Varying a nanobody against an anti-sigma factor antagonist

The target is an anti-sigma factor antagonist from Streptomycetaceae.

Target sequence, possibly one domain of the protein: MHIRGDHAELVVGGRLDVRSAADARTVLHAAVDSGDGDLVLDLAELDSWDATGLGVIMGAHRRAGRCGRRLVLREVPPQMQRLLVATRLHRILAIETPAPGGSRAAGSRSGQSGILAKP

Starting nanobody, numbered sequentially along the chain: EVQLVESGGGVVQPGGSLRLSCAASGFTGSILAMYWYRQAAGIERELIASISRSHSTYYVDSVKGRFTISRDNSENTMYLQMNSLRAEDTGLYYCAAFIRDDSGILKLYWGQGTLVTVSS

In silico complex, binder last:
């Protein structure tokens, strides 16, 4: 299990499970404590995960809230997405949708979302 | 190789003060945050204080108002000023550093710990 990025965007790779949970929790909590604003957790490089690993993500979510930050999940694995829906945790967690123009662009902007011009 | 060297532990009477230091060396990249953890006998290691690169701080409730964390950016050294010490503050104090290397990999590194004993 490895984590790379900075205090605002993290990529988690490898295994997020009972064997890596303690290390993952420590690094994620350190990242929450080290910055401000949204913290993006990109899961595209996960090879495997289990319920303990999901518990680590839930713990990081709660810690971010206490620090006035929001944890945002990116590239959630399909099986994890199905579990989040089945347990209704998708209603609690902020999950970035894969959109052509960016995930968080838009909603409050007065102008139109002109993402068609985006490369 | 990354090294975190703690110093400043010792024996002190209740109500006394100690100042712990932690110096980080042997790394590439940047230190994003530094931390103090405490481990009392029979208890899991707990985070008690942290400081970010931007000087944002966190303290666990049991030390708020008594402990102050600070950082010397020019030497990658962190300090913990511990005032009004109590018997329950006795334990092994570890520093840790959250380091982003030149490849962008984030790791948490640990010191060996320094013992603080508060007894009358």
């Amino acid at each position: 299990m490895h984590i790379r990025g900075d205090h605002a965007e993290l990529v988690v790779g490898g295994r997020l499970d009972v064997r890596s949970a303690a290390d993952a929790r420590t690094v994620l909590h350190a990242a929450v404590d080290s910055g401000d604003g949204d913290l993006v957790l990109d899961l595209a490089e996960l090879d495997s995960w289990d319920a303990t690993g999901l518990g680590v993500i839930m713990g990081a979510h709660r810690r971010a809230g206490r620090c006035g930050r929001r944890l945002v999940l990116r590239e959630v694995p399909p099986q994890m997405q199905r579990l989040l829906v089945a347990t209704r945790l998708h209603r609690i967690l902020a999950i970035e949708t894969p959109a052509p123009g960016g995930s968080r662009a838009a909603g409050s902007r007065s102008g139109q979302s002109g993402i068609l011009a985006k490369p | 190789e990354v090294q975190l060297v703690e110093s400043g532990g010792g024996v002190v009477q209740p109500g006394g003060s100690l100042r712990l230091s932690c110096a980080a060396s042997g790394f590439t990249g940047s230190i994003l945050a530094m931390y103090w953890y405490r481990q009392a006998a029979g208890i899991e290691r707990e985070l008690i204080a942290s400081i970010s690169r931007s000087h944002s701080t966190y303290y666990v409730d049991s030390v708020k108002g008594r402990f102050t964390i600070s950082r010397d950016n020019s030497e990658n050294t962190m300090y913990l000023q511990m005032n009004s010490l109590r018997a329950e503050d006795t334990g092994l104090y570890y520093c840790a550093a959250f380091i982003r290397d030149d490849s962008g990999i984030l790791k948490l590194y640990w010191g060996q710990g320094t013992l603080v004993t508060v007894s009358s």

All structures and binding effects here are computer predictions, not measurements.

1. The first step pairs S50R in the nanobody's CDR2 with F98L in CDR3, and it comes out far ahead of the start in the prediction. The starting design cannot be placed reliably on the target, but this variant settles against a helix. L98 rests on the target's A30 and A31, while R50 lies against target D33 and hydrogen bonds to its backbone. Leucine plausibly suits the small, nonpolar alanines, though this step alone cannot divide the credit. Both changes carry forward into the incumbent, the best design so far.

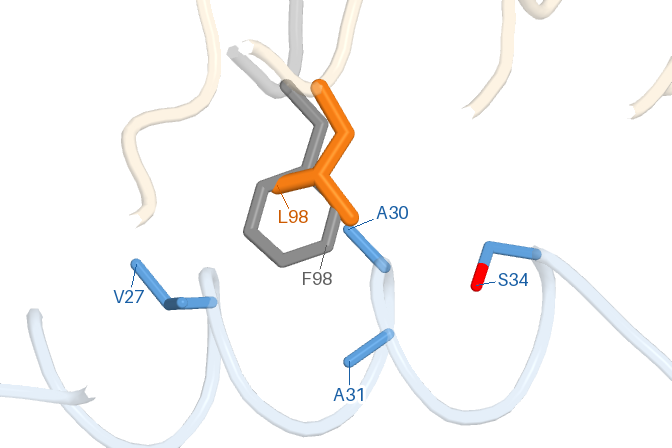
F98L beside target V27, A30, A31 and S34, with the old side chain in gray, the new one in orange and target residues in blue. The close-ups each come from a single predicted structure, whose polar contacts are dashed; some don't hold up in repeat predictions, and the text doesn't count them.

2. Y35K, in CDR1, falls far behind the incumbent in the prediction and is dropped. The tyrosine sits against target A30 and hydrogen bonds to its backbone, whereas the lysine variant has no dependable placement. A flexible, charged chain is probably a poor substitute for a ring that both covers the helix and positions a hydroxyl.

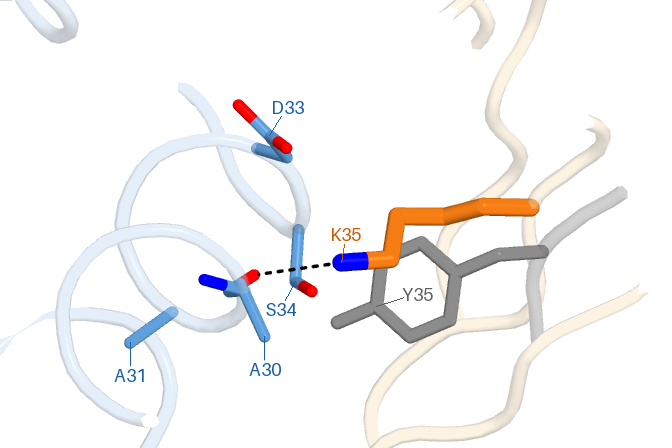
Y35K with target A30, A31, D33 and S34.

3. With S52G in CDR2, the design comes out behind, so serine stays. Either residue only grazes target S34, but elsewhere the binder's L106 and L108 lose their respective contacts with target G5 and A30. Binder R50 also ends up near the target's R63, a like charge. Glycine may loosen the loop enough to shift the wider interface.

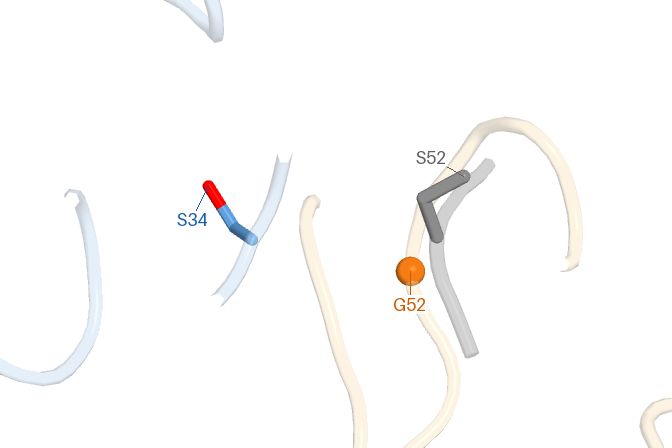
S52G next to target S34.

4. Combining S56T in CDR2 with I105Y in CDR3 puts the design far behind, and neither is kept. Position 56 gives up its faint contact with target D36. The tyrosine leans on target H2 and R4, where isoleucine only brushed I3 and R4, and binder L106 gains contact with target I3. These mostly added contacts do not explain the setback.

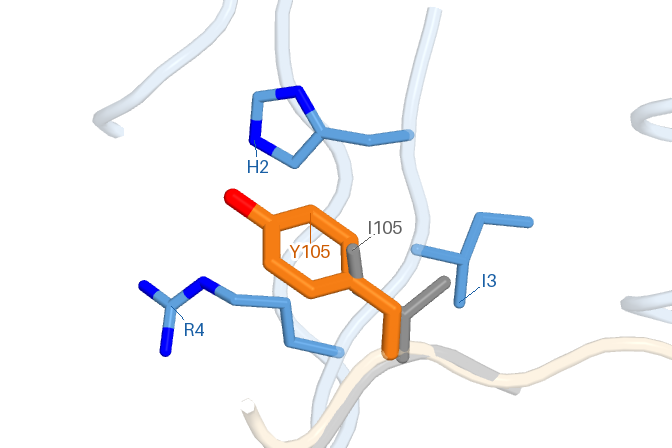
I105Y near target H2, I3 and R4.

5. The CDR3 change L106F lands far behind in the prediction. In the incumbent, L106 forms a backbone-to-backbone hydrogen bond with I3 on a target strand and lies against nearby G5. With phenylalanine, the model finds no convincing complex, which suggests that a rigid aromatic ring fits poorly here. Leucine stays.

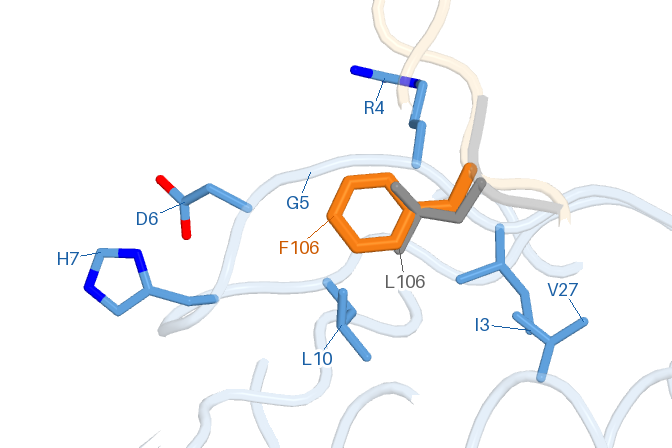
L106F among target I3, R4, G5, L10 and V27.

6. S56T returns, now with S103D in CDR3, and the pair comes out behind. Threonine keeps the marginal contact with target D36, while D103 loses serine's light touch on target R4 despite its complementary charge. Binder I105 picks up target H2, and binder L106 slips off target G5. Either change could be responsible, and both are dropped.

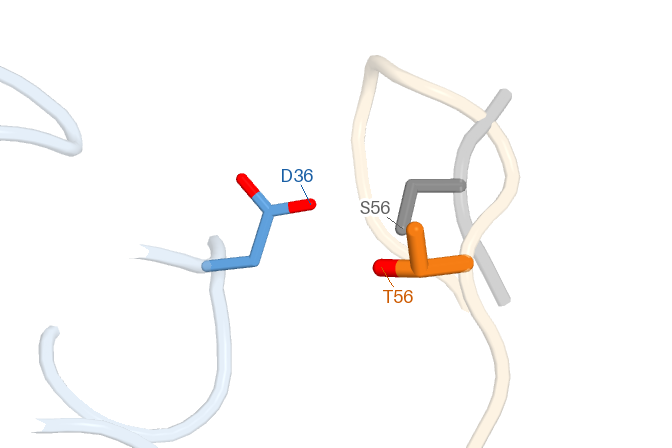
S56T beside target D36.

7. Y35G in CDR1 and R100L in CDR3 together finish far behind the incumbent. The original side chains each hydrogen bond to the target's backbone, Y35 at A30 and R100 at G5. Neither replacement has a side chain able to do so, and glycine also removes the ring that covers A30. The variant has no reliable docking position and is set aside.

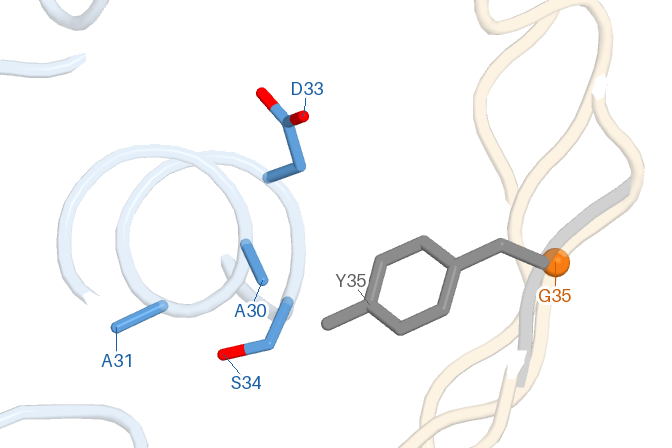
Y35G laid onto the earlier design's pose, with target A30, A31, D33 and S34.

8. Next come G104D and L106Q, both in CDR3, and the prediction puts them far behind. The incumbent's G104 and L106 pair their backbones with target G5 and I3 respectively, but the variant's placement is uncertain. Aspartate may restrict a backbone shape that glycine allows, or glutamine may be too polar to replace leucine. Neither carries forward.

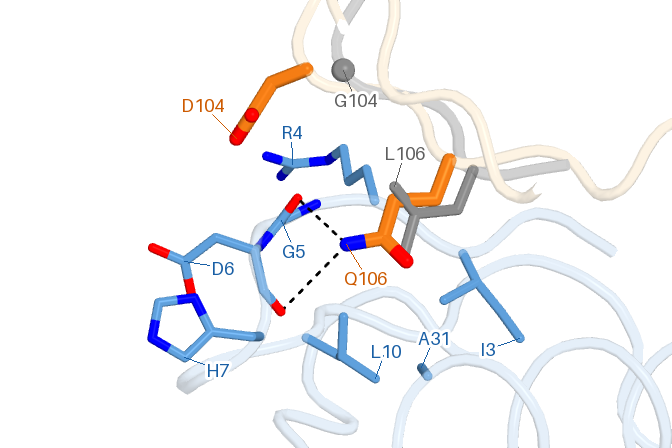
G104D and L106Q along target I3, R4, G5, D6 and H7.

9. Pairing Y35K with the CDR3 change I105V also leaves the design far behind, and the incumbent stands. No trustworthy complex emerges. Removing the tyrosine from target A30 was enough to cause this in step 2, so the result says little about valine at 105, where isoleucine only skims target I3 and R4.

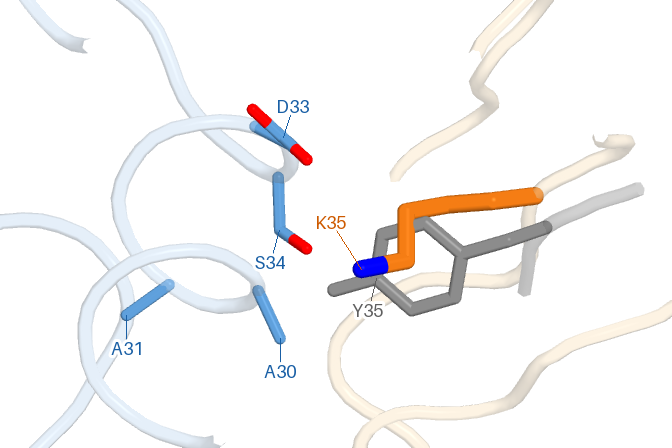
Y35K near target A30, A31, D33 and S34.

10. R50S restores the starting residue in CDR2 and comes out ahead in the prediction, giving a new incumbent. Serine keeps the hydrogen bond to the backbone of target D33 with much less bulk. Binder Y35 now touches and hydrogen bonds to target S34, binder A33 eases away from that residue, and binder L106 reaches target V27. The smaller side chain may let the surfaces seat better. Only F98L now separates the incumbent from the start, so that change accounts for the large predicted gain over it.

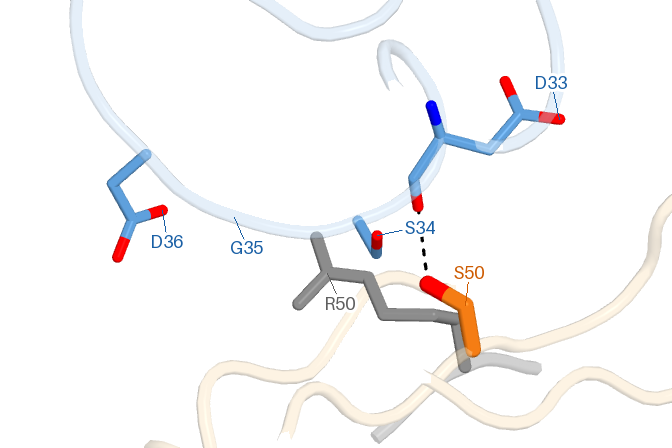
R50S with target D33, S34, G35 and D36.

11. Against this new incumbent, L106G comes out far behind and is discarded. The leucine now spans the target's strand and helix, touching I3, R4, G5 and V27. Glycine could in principle keep the backbone hydrogen bond to I3, yet the model can no longer place the binder with confidence. The side chain's nonpolar bulk seems to matter too.

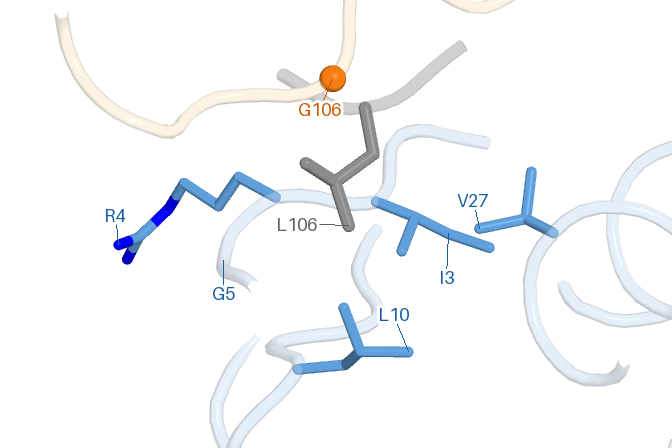
L106G with target I3, R4, G5, L10 and V27.

12. The CDR3 pair L98F and L108N trails far behind, and both leucines stay. They cover adjoining parts of the target helix, L98 at A30 and A31 and L108 at T26 and A30, and without them no clear binding arrangement remains. Phenylalanine at 98 recreates the start, which has the same problem, so asparagine's own effect is unknown.

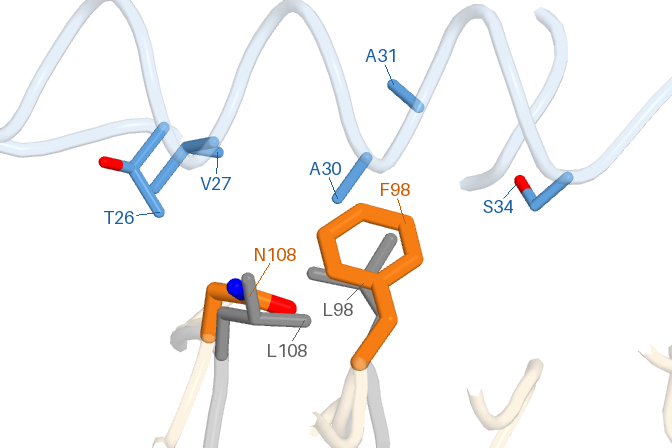
L98F and L108N by target T26, V27, A30, A31 and S34.

13. L106W comes out far behind in the prediction and is not kept. Leucine's fit between the target strand and V27 gives way to an unresolved placement. With glycine, phenylalanine and tryptophan all faring badly, the likely requirement is a medium-sized aliphatic side chain.

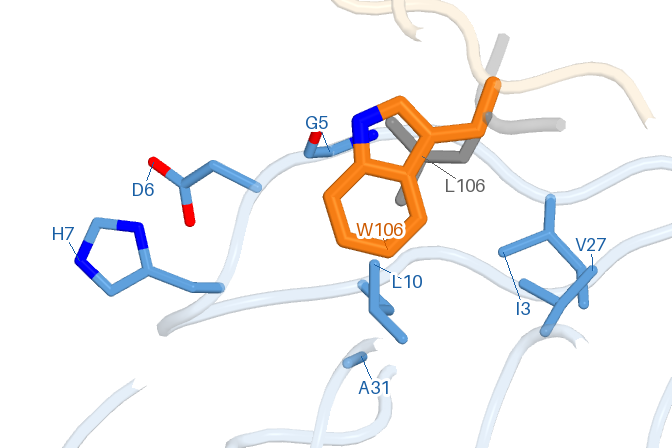
L106W among target I3, G5, L10, V27 and A31.

14. Making A33L in CDR1 alongside S56R in CDR2 sends the design far behind. In the incumbent, A33 just reaches target S34 and S56 hydrogen bonds to target D36. Arginine might be expected to pair with that aspartate, but the variant has no settled position on the target. Either larger residue could crowd this target loop, and both are dropped.

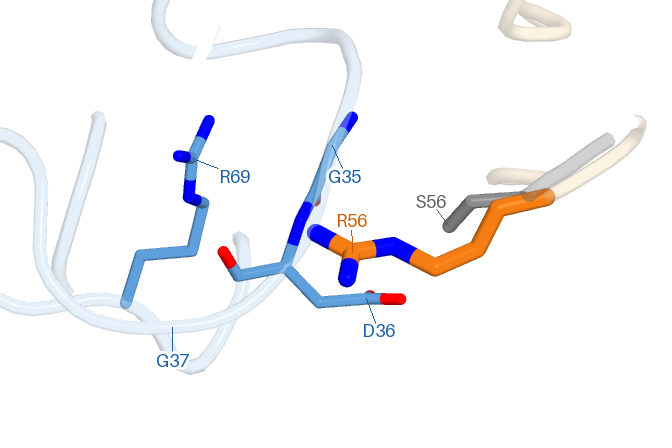
S56R laid onto the earlier design's pose, with target G35, D36, G37 and R69.

15. A33N, on its own in CDR1, ends up far behind as well. Asparagine makes fuller contact with target S34, but binder Y35 loses both its contact and its hydrogen bond with that serine, and binder S50 loses its bond to target D33. The extra bulk appears to displace more useful neighbors, so alanine stays.

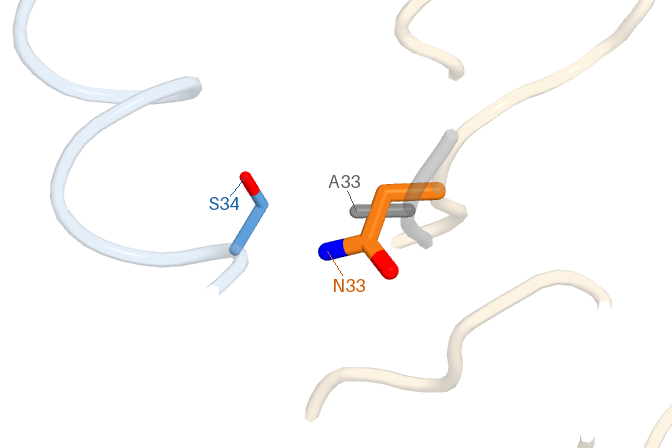
A33N beside target S34.

16. S52N in CDR2 with R100S in CDR3 comes out about level in the prediction. N52 settles against target S34 and hydrogen bonds to its backbone. Meanwhile, position 100 loses its bond to target G5, and binder S56 loses its bond to target D36. The gains and losses may cancel, or these bonds may count for little. The incumbent is retained.

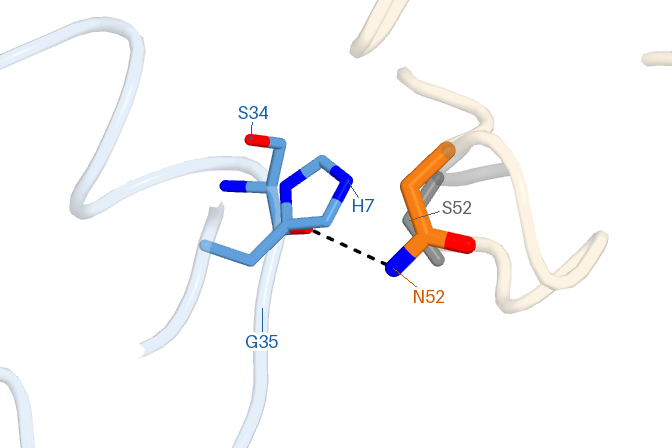
S52N near target H7, S34 and G35.

17. The prediction places I105Q, in CDR3, far behind the incumbent. Both residues make only glancing contact with target I3 and R4, so the contacts offer no explanation. Isoleucine, which is kept, may help shape the backbone between the binder's G104 and L106.

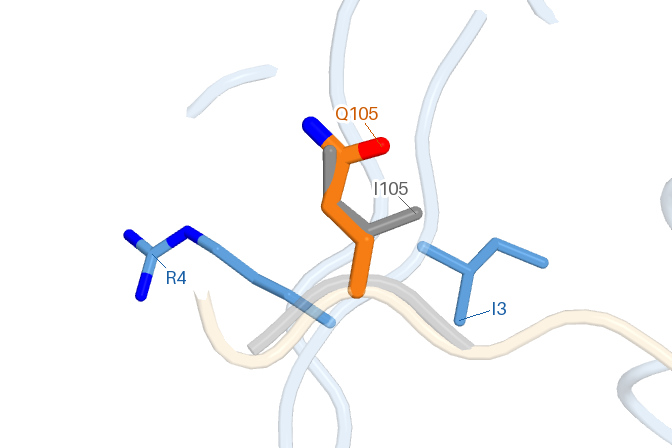
I105Q alongside target I3 and R4.

18. L108I, a conservative change in CDR3, comes out behind and is dropped. Isoleucine meets the same target residues, T26 and A30, so no lost contact accounts for the result. Branching closer to the backbone may make it a less comfortable fit against the helix.

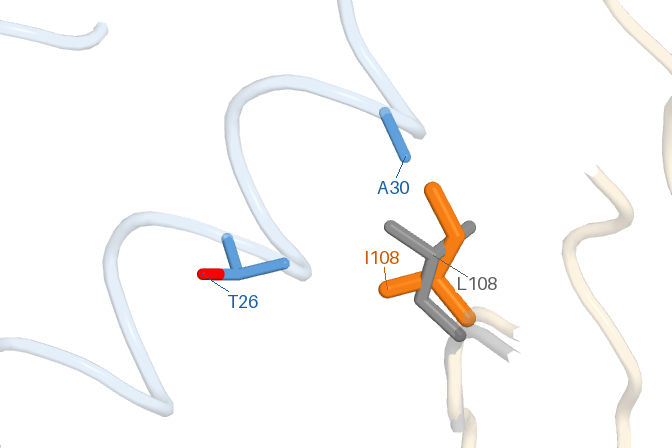
L108I with target T26 and A30.

19. S52Q in CDR2 runs roughly even with the incumbent and is not adopted. Glutamine reaches target H7, where serine only brushed S34 and G35. Binder Y37 gains a hydrogen bond to target D33 and binder S50 meets target S34, but binder S56 and L98 lose their respective links to target D36 and A31. The contacts rearrange with no clear predicted benefit.

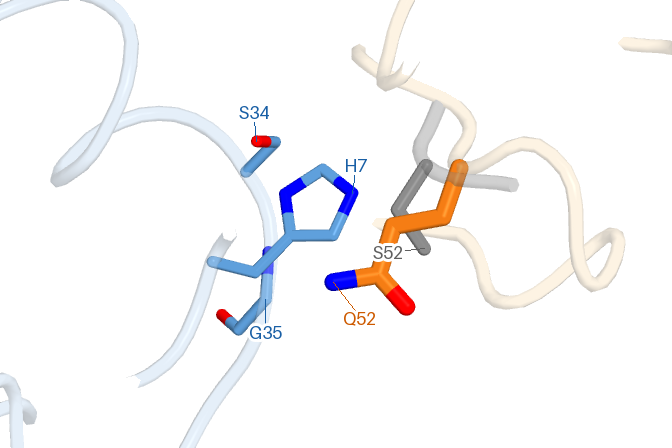
S52Q near target H7, S34 and G35.

The best design overall is the incumbent from step 10. It differs from the start only by F98L, comes out far ahead of it in the prediction and has a confidently modelled interface.

Final sequence: EVQLVESGGGVVQPGGSLRLSCAASGFTGSILAMYWYRQAAGIERELIASISRSHSTYYVDSVKGRFTISRDNSENTMYLQMNSLRAEDTGLYYCAALIRDDSGILKLYWGQGTLVTVSS

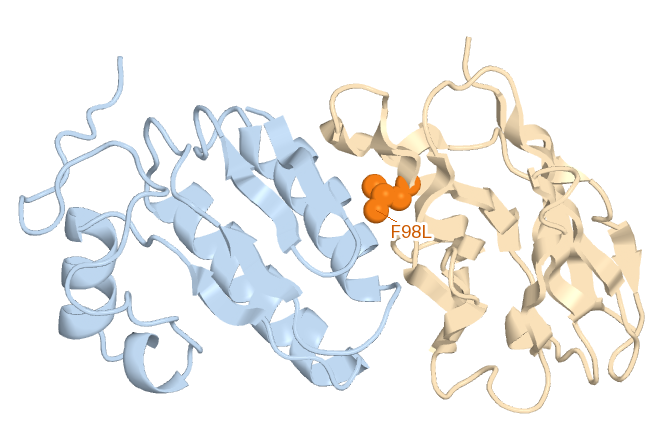
The whole final complex, with the target in pale blue, the binder in pale orange and the side chain changed by F98L as orange spheres.

The predictions favor a binder that covers the target helix around A30 while pairing with the strand from I3 to G5. Against the helix, they favor leucines at binder positions 98 and 108, and a tyrosine at 35 that hydrogen bonds to target A30 and S34. Along the strand, the binder's G104 and L106 supply backbone hydrogen bonds, with leucine also bridging to target V27 and isoleucine preferred between them at 105.

Near target D33 and S34, small binder residues do best among those tried: alanine at 33 and serine at 50. The binder's L32, L47 and Y58 contact target D6, D33 and C67 respectively but are untested, and the hydrogen-bonding S56 and R100 are never changed alone. Position 52 tolerates a larger polar side chain. The predictions argue against phenylalanine at 98, aromatics or glycine at 106, lysine at 35, glutamine at 105, glycine at 52 and extra bulk at 33.